Target, a Mut7-C RNAse domain-containing protein from Pseudomonadota: MRFMCDEMLARLARLLRAAGYDTLLAADGGRDTPMLQQIKAEGRVLVTRDRRLAERAGPSAVLLSQDKTADQAAALAARLPIDWEHAPFTRCVIDNAPLREADEDEVGRMPADARALGGPYRACPSCGRLYWPGSHVKRMARQLHDLARMRPQA

Starting minibinder: MTKEEQAKLIKEIVEEGLADGASAEIIQMMILDNLDFYGGKPNQKVIADALIEQLSTPEDRELLKEIKESFYNNGYSRYKELIELLDEAL

In silico complex, binder last:
Amino acid sequence: MRFMCDEMLARLARLLRAAGYDTLLAADGGRDTPMLQQIKAEGRVLVTRDRRLAERAGPSAVLLSQDKTADQAAALAARLPIDWEHAPFTRCVIDNAPLREADEDEVGRMPADARALGGPYRACPSCGRLYWPGSHVKRMARQLHDLARMRPQA
Amino acid sequence: MTKEEQAKLIKEIVEEGLADGASAEIIQMMILDNLDFYGGKPNQKVIADALIEQLSTPEDRELLKEIKESFYNNGYSRYKELIELLDEAL
């Protein structure tokens, strides 16, 4: 399952990416028609707060009204079979690229405390960001776990 | 989320980020993403006060400045009060 989030849903898009889903984030000020063409061409589910955009995208689009990211995620999971623990931290949360295993040089450039934690150590091949199980990853993983526990069993 | 709960969460995030060697951008993103996830709208004065308290030493001053710059680059008009309070402390 692949997503397109509108620009108002950047935090939700980061959670979907953290769960392992291919999720594009629409650019601020982008035009609707090219975005709708991309959604159709790539078979993406549009997730948006814009009612008119959802109507133009068709019945597969998900219209969200919630303000808090946790409520947005819960509403999305009520409508689609999202597994928030699908493939955690296999995608870059910033640019959506699939992560690869970090090499020895990349691990060596991590802070000493990060190297002491143990792996997995991953790198974004697009932007070069390094991922390790530090506080950021642990807090996002906790959020994903909490969301998975809140969803009714299908 | 009460102001006290927001302050506690922010202080924990900063303390953890310092321990992990996290960049200013990561600390800034963690603050906003976690407050939004659990607590709704961030309170700018609470964020400012918590940052100033946790990053009060001379060694921490450069990190505080970088965190301010991260908020500036990601939403000056939205976070103007926060940025002005951090400027006053710096």
């Amino acid at each position: 399952m692949r997503f397109m989030c509108d620009e108002m849903l950047a935090r939700l898009a980061r959670l979907l990416r953290a769960a392992g889903y291919d999720t594009l984030l629409a650019a601020d000020g982008g035009r609707d028609t090219p975005m709708l063409q991309q959604i159709k061409a790539e078979g993406r589910v549009l997730v948006t707060r814009d009612r008119r955009l959802a109507e133009r995208a068709g019945p597969s689009a998900v219209l969200l009204s919630q303000d808090k990211t946790a409520d947005q995620a819960a509403a999305l999971a009520a409508r689609l079979p999202i597994d928030w623990e699908h493939a955690p931290f296999t995608r870059c949360v910033i640019d959506n690229a699939p992560l690869r295993e970090a090499d020895e040089d990349e691990v060596g450039r991590m802070p000493a405390d990060a190297r002491a934690l143990g792996g997995p150590y991953r790198a974004c091949p697009s932007c070069g960001r390094l991922y390790w199980p530090g506080s950021h990853v642990k807090r996002m993983a906790r959020q994903l776990h909490d969301l998975a526990r809140m969803r009714p069993q299908a | 989320m009460t102001k006290e709960e927001q302050a506690k969460l922010i202080k924990e995030i900063v303390e953890e980020g310092l321990a992990d060697g996290a960049s200013a951008e990561i600390i800034q993103m963690m603050i906003l993403d976690n407050l939004d996830f659990y607590g709704g709208k961030p309170n700018q004065k609470v964020i400012a006060d918590a940052l100033i308290e946790q990053l009060s030493t001379p060694e921490d001053r450069e990190l505080l400045k970088e965190i301010k710059e991260s908020f500036y680059n990601n939403g000056y008009s939205r976070y103007k009060e926060l940025i002005e309070l951090l400027d006053e402390a710096l």

The site combined target arginines (R11, R14, R129, R139), the G134–H136 stretch, and a partly hydrophobic patch formed by L15, T69, A70, Q143 and L147. The binder met it mainly with its first two helices and began as the current lead. Every structure and binding outcome here was computed, and none was measured.

## Design 1: E12→Y, L32→M, D36→N

With these edits adopted, the binder was predicted to bind much more loosely. Binder E12 had formed a salt bridge with target R139, L32 had grazed target R11, and D36 had hydrogen-bonded to target T69. The variant had no reliable pose, and no single edit could be blamed.

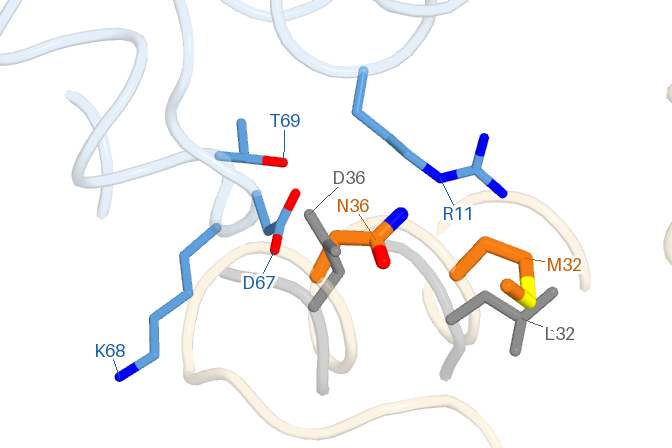
D36→N and L32→M near target R11, D67, K68 and T69, with old side chains gray, new ones orange and target residues blue. Dashes in these pictures mark polar contacts in a single prediction; a bond that most other predictions lack is treated as absent in the text.

## Design 2: E12→G, I13→V, D20→L

This variant was predicted to perform far worse than the current lead, and no dependable complex emerged. In binder helix 1, E12 and I13 had contacted target R139, while D20 had hydrogen-bonded to target S135. Leucine cannot make those side-chain bonds and glycine can weaken a helix, so either may have contributed.

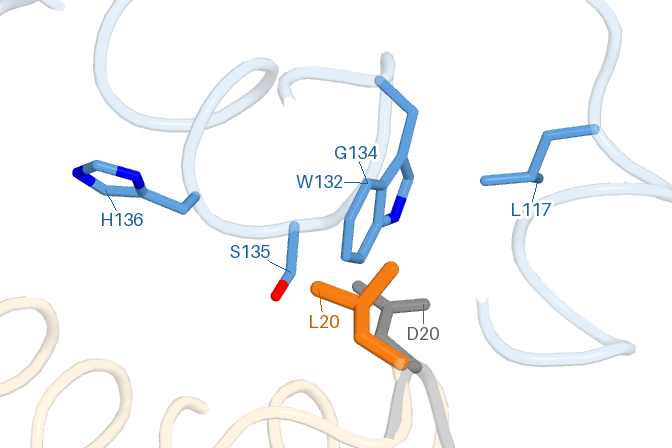
D20→L, laid onto the earlier pose, near target W132, G134, S135 and H136.

## Design 3: M30→S

In the model, M30→S seemed to make little difference. The helix 2 methionine had rested on target S135 and H136, whereas serine only brushed H136 and R139. Binder D20 gained packing against target S135, perhaps compensating. M30 stayed.

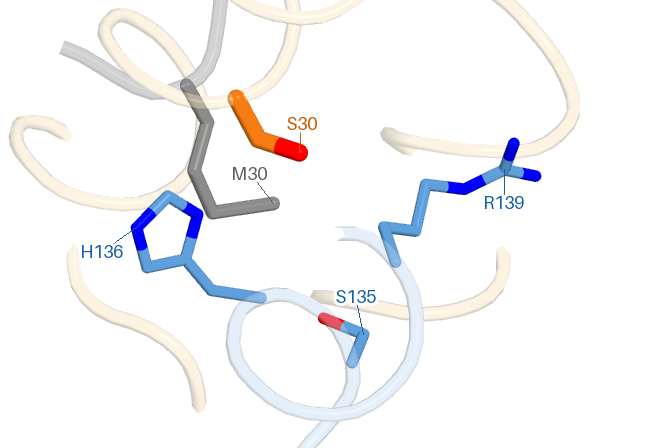
M30→S beside target S135, H136 and R139.

## Design 4: E12→M, E16→K, E25→L

With these edits in place, predicted binding was much looser, with no trustworthy pose. Binder E12 and E16 had both paired with target R139, and E25 had skimmed target R129. Removing three acids and adding a lysine plausibly clashed with this basic surface.

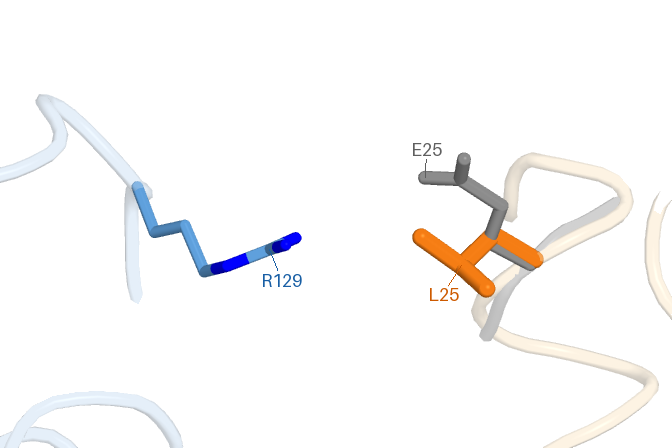
E25→L, laid onto the earlier pose, near target R129.

## Design 5: L32→D

The L32→D variant was computed to perform on par with the current lead. Aspartate turned a marginal helix 2 contact into a salt bridge with target R11. However, binder R78 now also lay near that arginine, and repulsion may have offset the gain. L32 stayed.

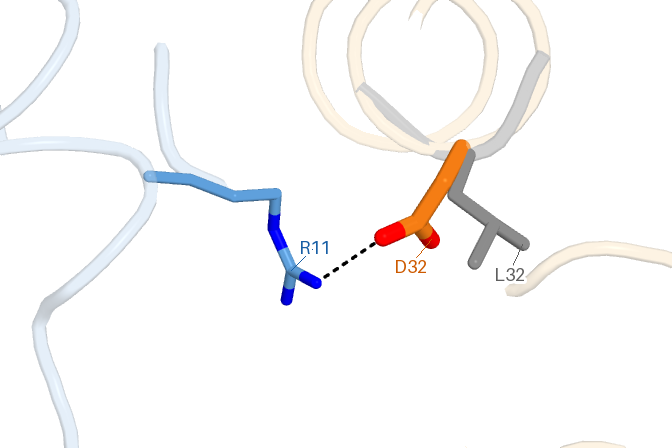
L32→D beside target R11.

## Design 6: F37→L

F37→L seemed to hurt predicted binding badly. The helix 2 phenylalanine had nestled against target L15, T69, A70, Q143 and L147, and with leucine the complex could not be placed reliably. Hydrophobicity alone apparently fell short: this patch seemed to need the breadth of an aromatic ring.

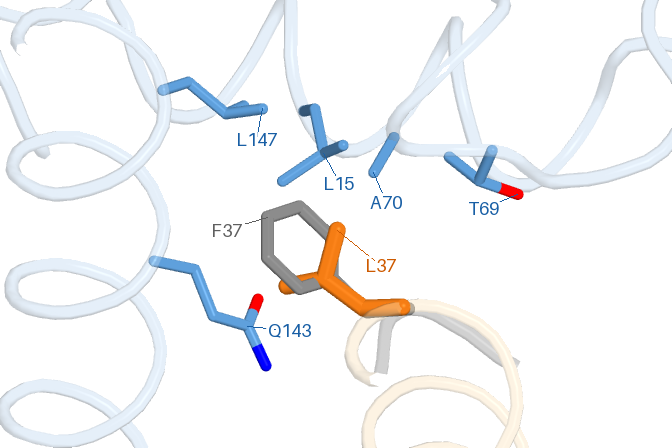
F37→L among target L15, T69, A70, Q143 and L147.

## Design 7: E12→A

With E12→A adopted, the binder was expected to bind about as before. Alanine gave up the salt bridge and hardly reached target R139. That bridge therefore looked dispensable, and its loss alone was unlikely to explain designs 1, 2 and 4. E12 stayed.

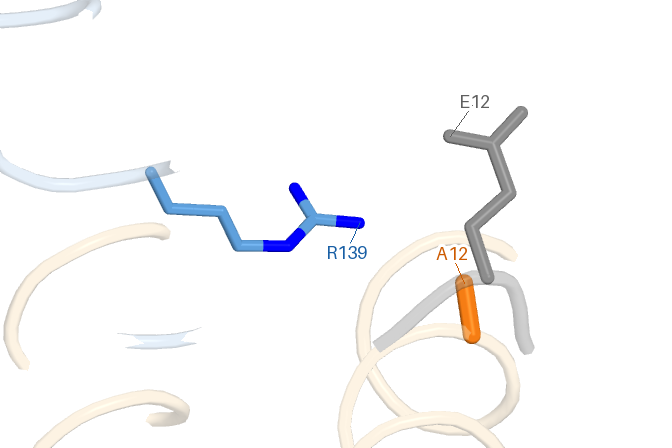
E12→A beside target R139.

## Design 8: D36→A

The D36→A variant was predicted to outperform the current lead, and replaced it. Aspartate had touched target R11 and hydrogen-bonded to target T69. Alanine kept the R11 contact and bonded to T69 backbone to backbone. Binder F37 gained a similar bond with target A70, though binder Y38 lost its packing on target Q143. The small side chain probably let the two main chains fit together better.

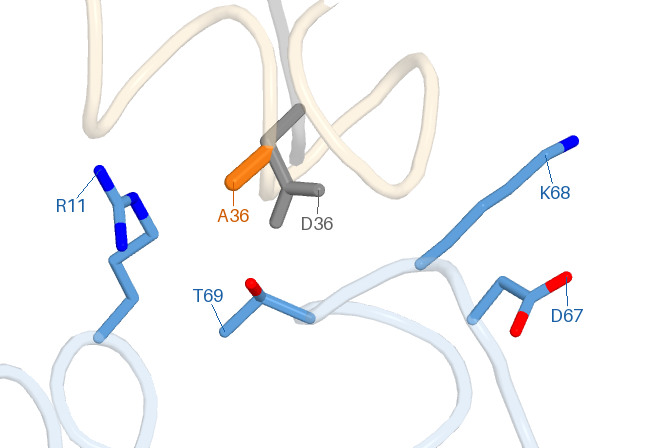
D36→A near target R11, D67, K68 and T69.

## Design 9: L32→E, F37→Y, K80→P

These edits seemed to help predicted binding, and all were carried forward. Binder E32 lay against target R11 and formed a salt bridge where leucine had scarcely touched, although binder R78 again came near that arginine. Binder Y37 preserved the ring's contacts and the backbone bond with target A70. Position 80, in helix 5, had no lasting target contact before or after. Glutamate's longer reach than aspartate may have mattered, but no edit was isolated.

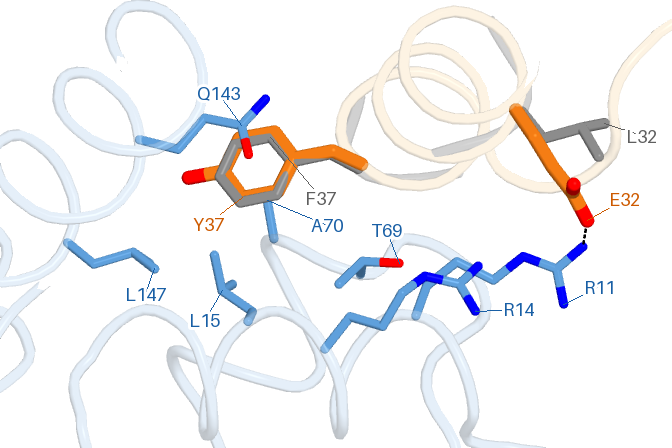
F37→Y and L32→E near target R11, R14, L15, T69, A70, Q143 and L147.

## Design 10: G39→A

Once G39→A was adopted, the binder was predicted to bind more tightly, and this became the current lead. Both residues only grazed target K68, so contacts did not explain the gain. Alanine may have steadied this end of helix 2.

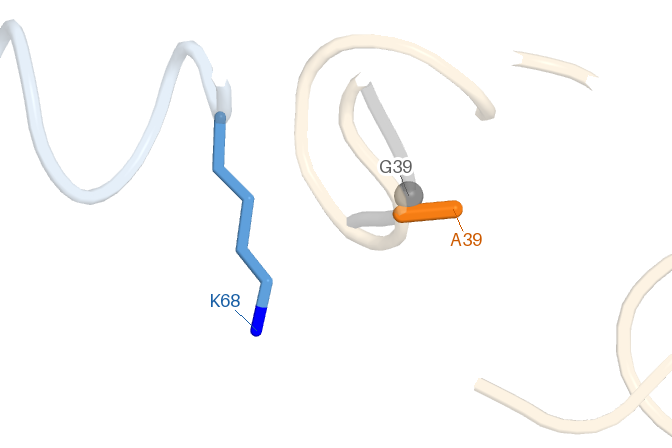
G39→A near target K68.

## Design 11: E88→K

The E88→K variant was modelled as level with the current lead. Neither residue at this helix 5 position held a target contact, which likely made the charge reversal harmless. E88 stayed.

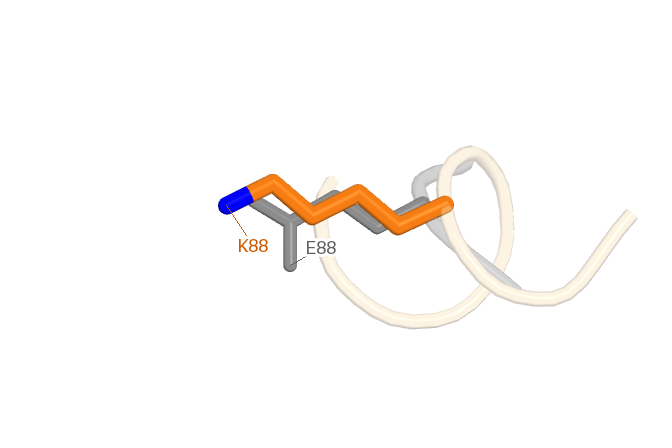
E88→K, with no target residue close enough to draw.

## Design 12: M29→L, D49→E, G75→D

Together these edits seemed to improve predicted binding, and all entered the current lead. Binder L29 sat on target R14 and I94 as methionine had, and position 49 in helix 3 still made no steady contact. In a binder loop, D75 formed a salt bridge with target R11 where glycine had made no stable contact. Binder E32 also gained a bridge to target R14. Better charge pairing was a plausible cause, though the edits were not separated.

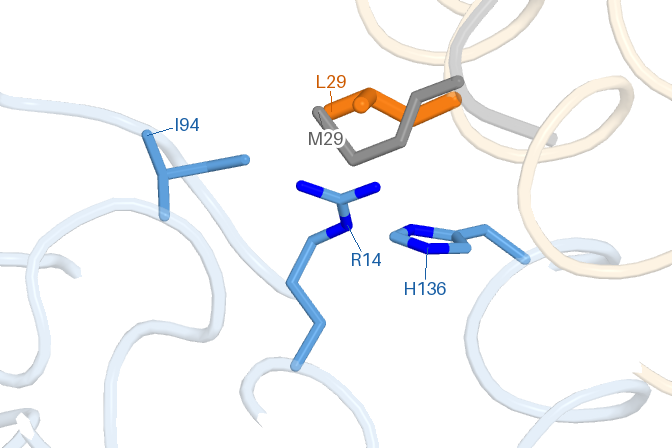
M29→L near target R14, I94 and H136.

## Design 13: E25→D

With E25→D in place, expected binding was about the same. By now binder E25, in helix 2, formed a salt bridge with target R129, and aspartate kept it. Either length of acid seemed adequate, and E25 stayed.

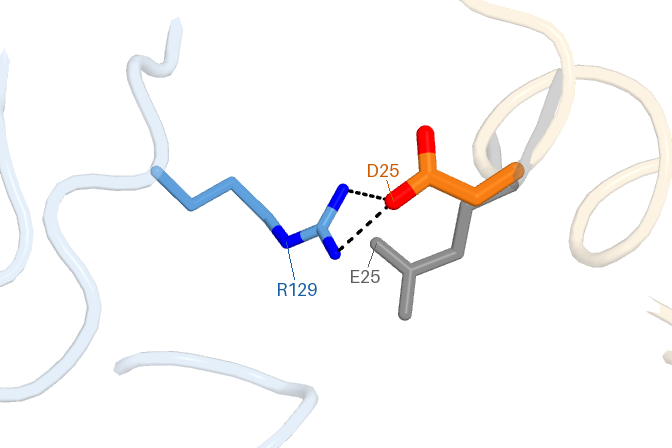
E25→D beside target R129.

## Design 14: D20→R, Y38→F, R78→Q

This variant was predicted to fare far worse than the current lead and had no convincing pose. Binder D20 had hydrogen-bonded to the backbone and side chain of target S135, Y38 had brushed target K68 and Q143, and R78 had leaned on target R11 despite their like charges. As in design 2, losing D20 was a suspect, but other edits came with it both times.

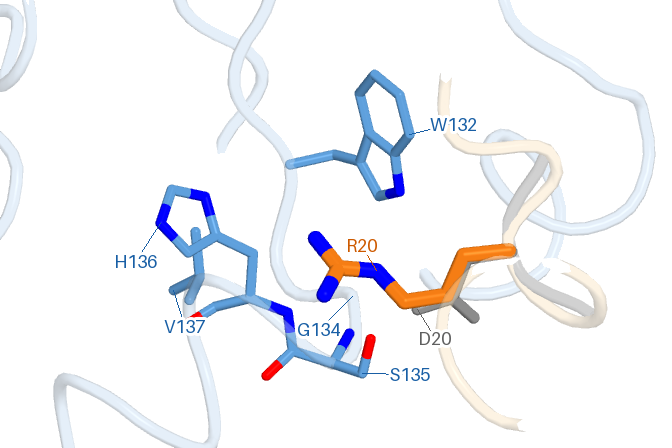
D20→R, laid onto the earlier pose, near target W132, G134, S135, H136 and V137.

## Design 15: E49→K

E49→K seemed to do essentially nothing to predicted binding. Neither side chain engaged the target from this helix 3 position, so its charge appeared unimportant. E49 stayed.

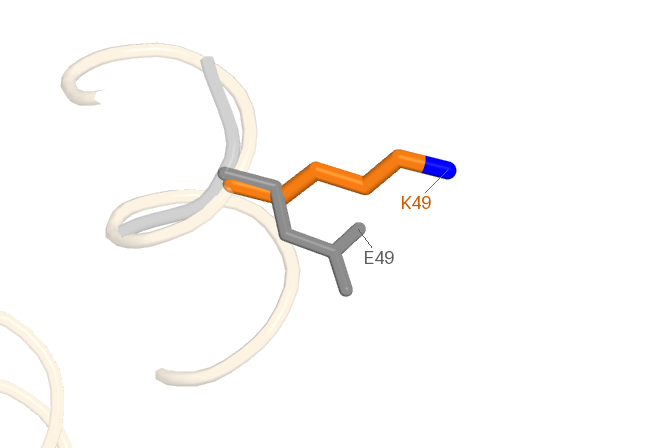
E49→K, with no target residue close enough to draw.

## Design 16: E16→K

With E16→K adopted, the binder was predicted to bind far more loosely, and no reliable complex formed in the model. Binder E16 had lain against target S135 and paired with target R139. Lysine probably replaced that attraction with repulsion, which could also have sufficed to explain design 4. E16 stayed.

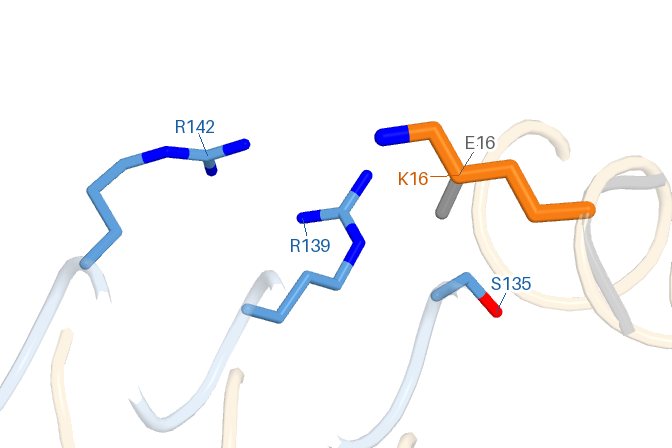
E16→K, laid onto the earlier pose, near target S135, R139 and R142.

## The overall best and what the predictions favored

Design 12 was the best overall, with a confidently modelled interface and far better predicted binding than the start. It carried M29→L, L32→E, D36→A, F37→Y, G39→A, D49→E, G75→D and K80→P.

Final sequence: MTKEEQAKLIKEIVEEGLADGASAEIIQLMIEDNLAYYAGKPNQKVIAEALIEQLSTPEDRELLKEIKESFYNNDYSRYPELIELLDEAL

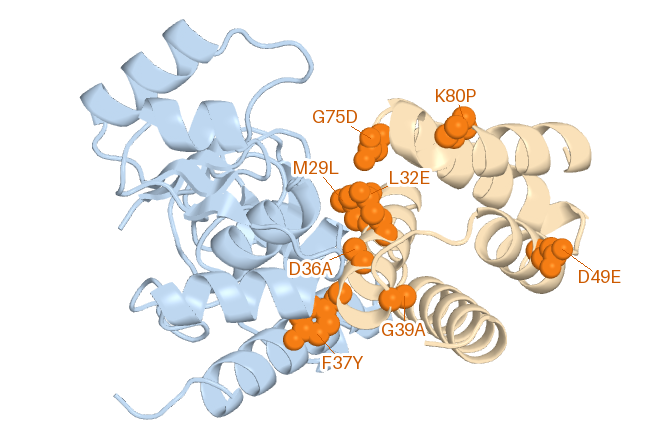
The final complex, with the target pale blue, the binder pale orange and side chains that differ from the start as orange spheres.

The predictions favored an aromatic ring, F or Y, at binder position 37 against the patch around target L15 and L147, with alanine nearby at 36 and 39. They also favored an acid at binder position 16, facing target R139. Binder D20 at target S135 looked worth keeping, as did acids at binder positions 32 and 75 around target R11 and R14, though that evidence came from combined edits.

Binder position 25 accepted either acid opposite target R129. Binder I13, I26, L29, D33 and N34 completed the interface without being tested individually, while positions 12, 30, 49 and 88 tolerated the single edits tried. The clearest things to avoid were trading the ring at binder position 37 for leucine and putting a positive charge at 16.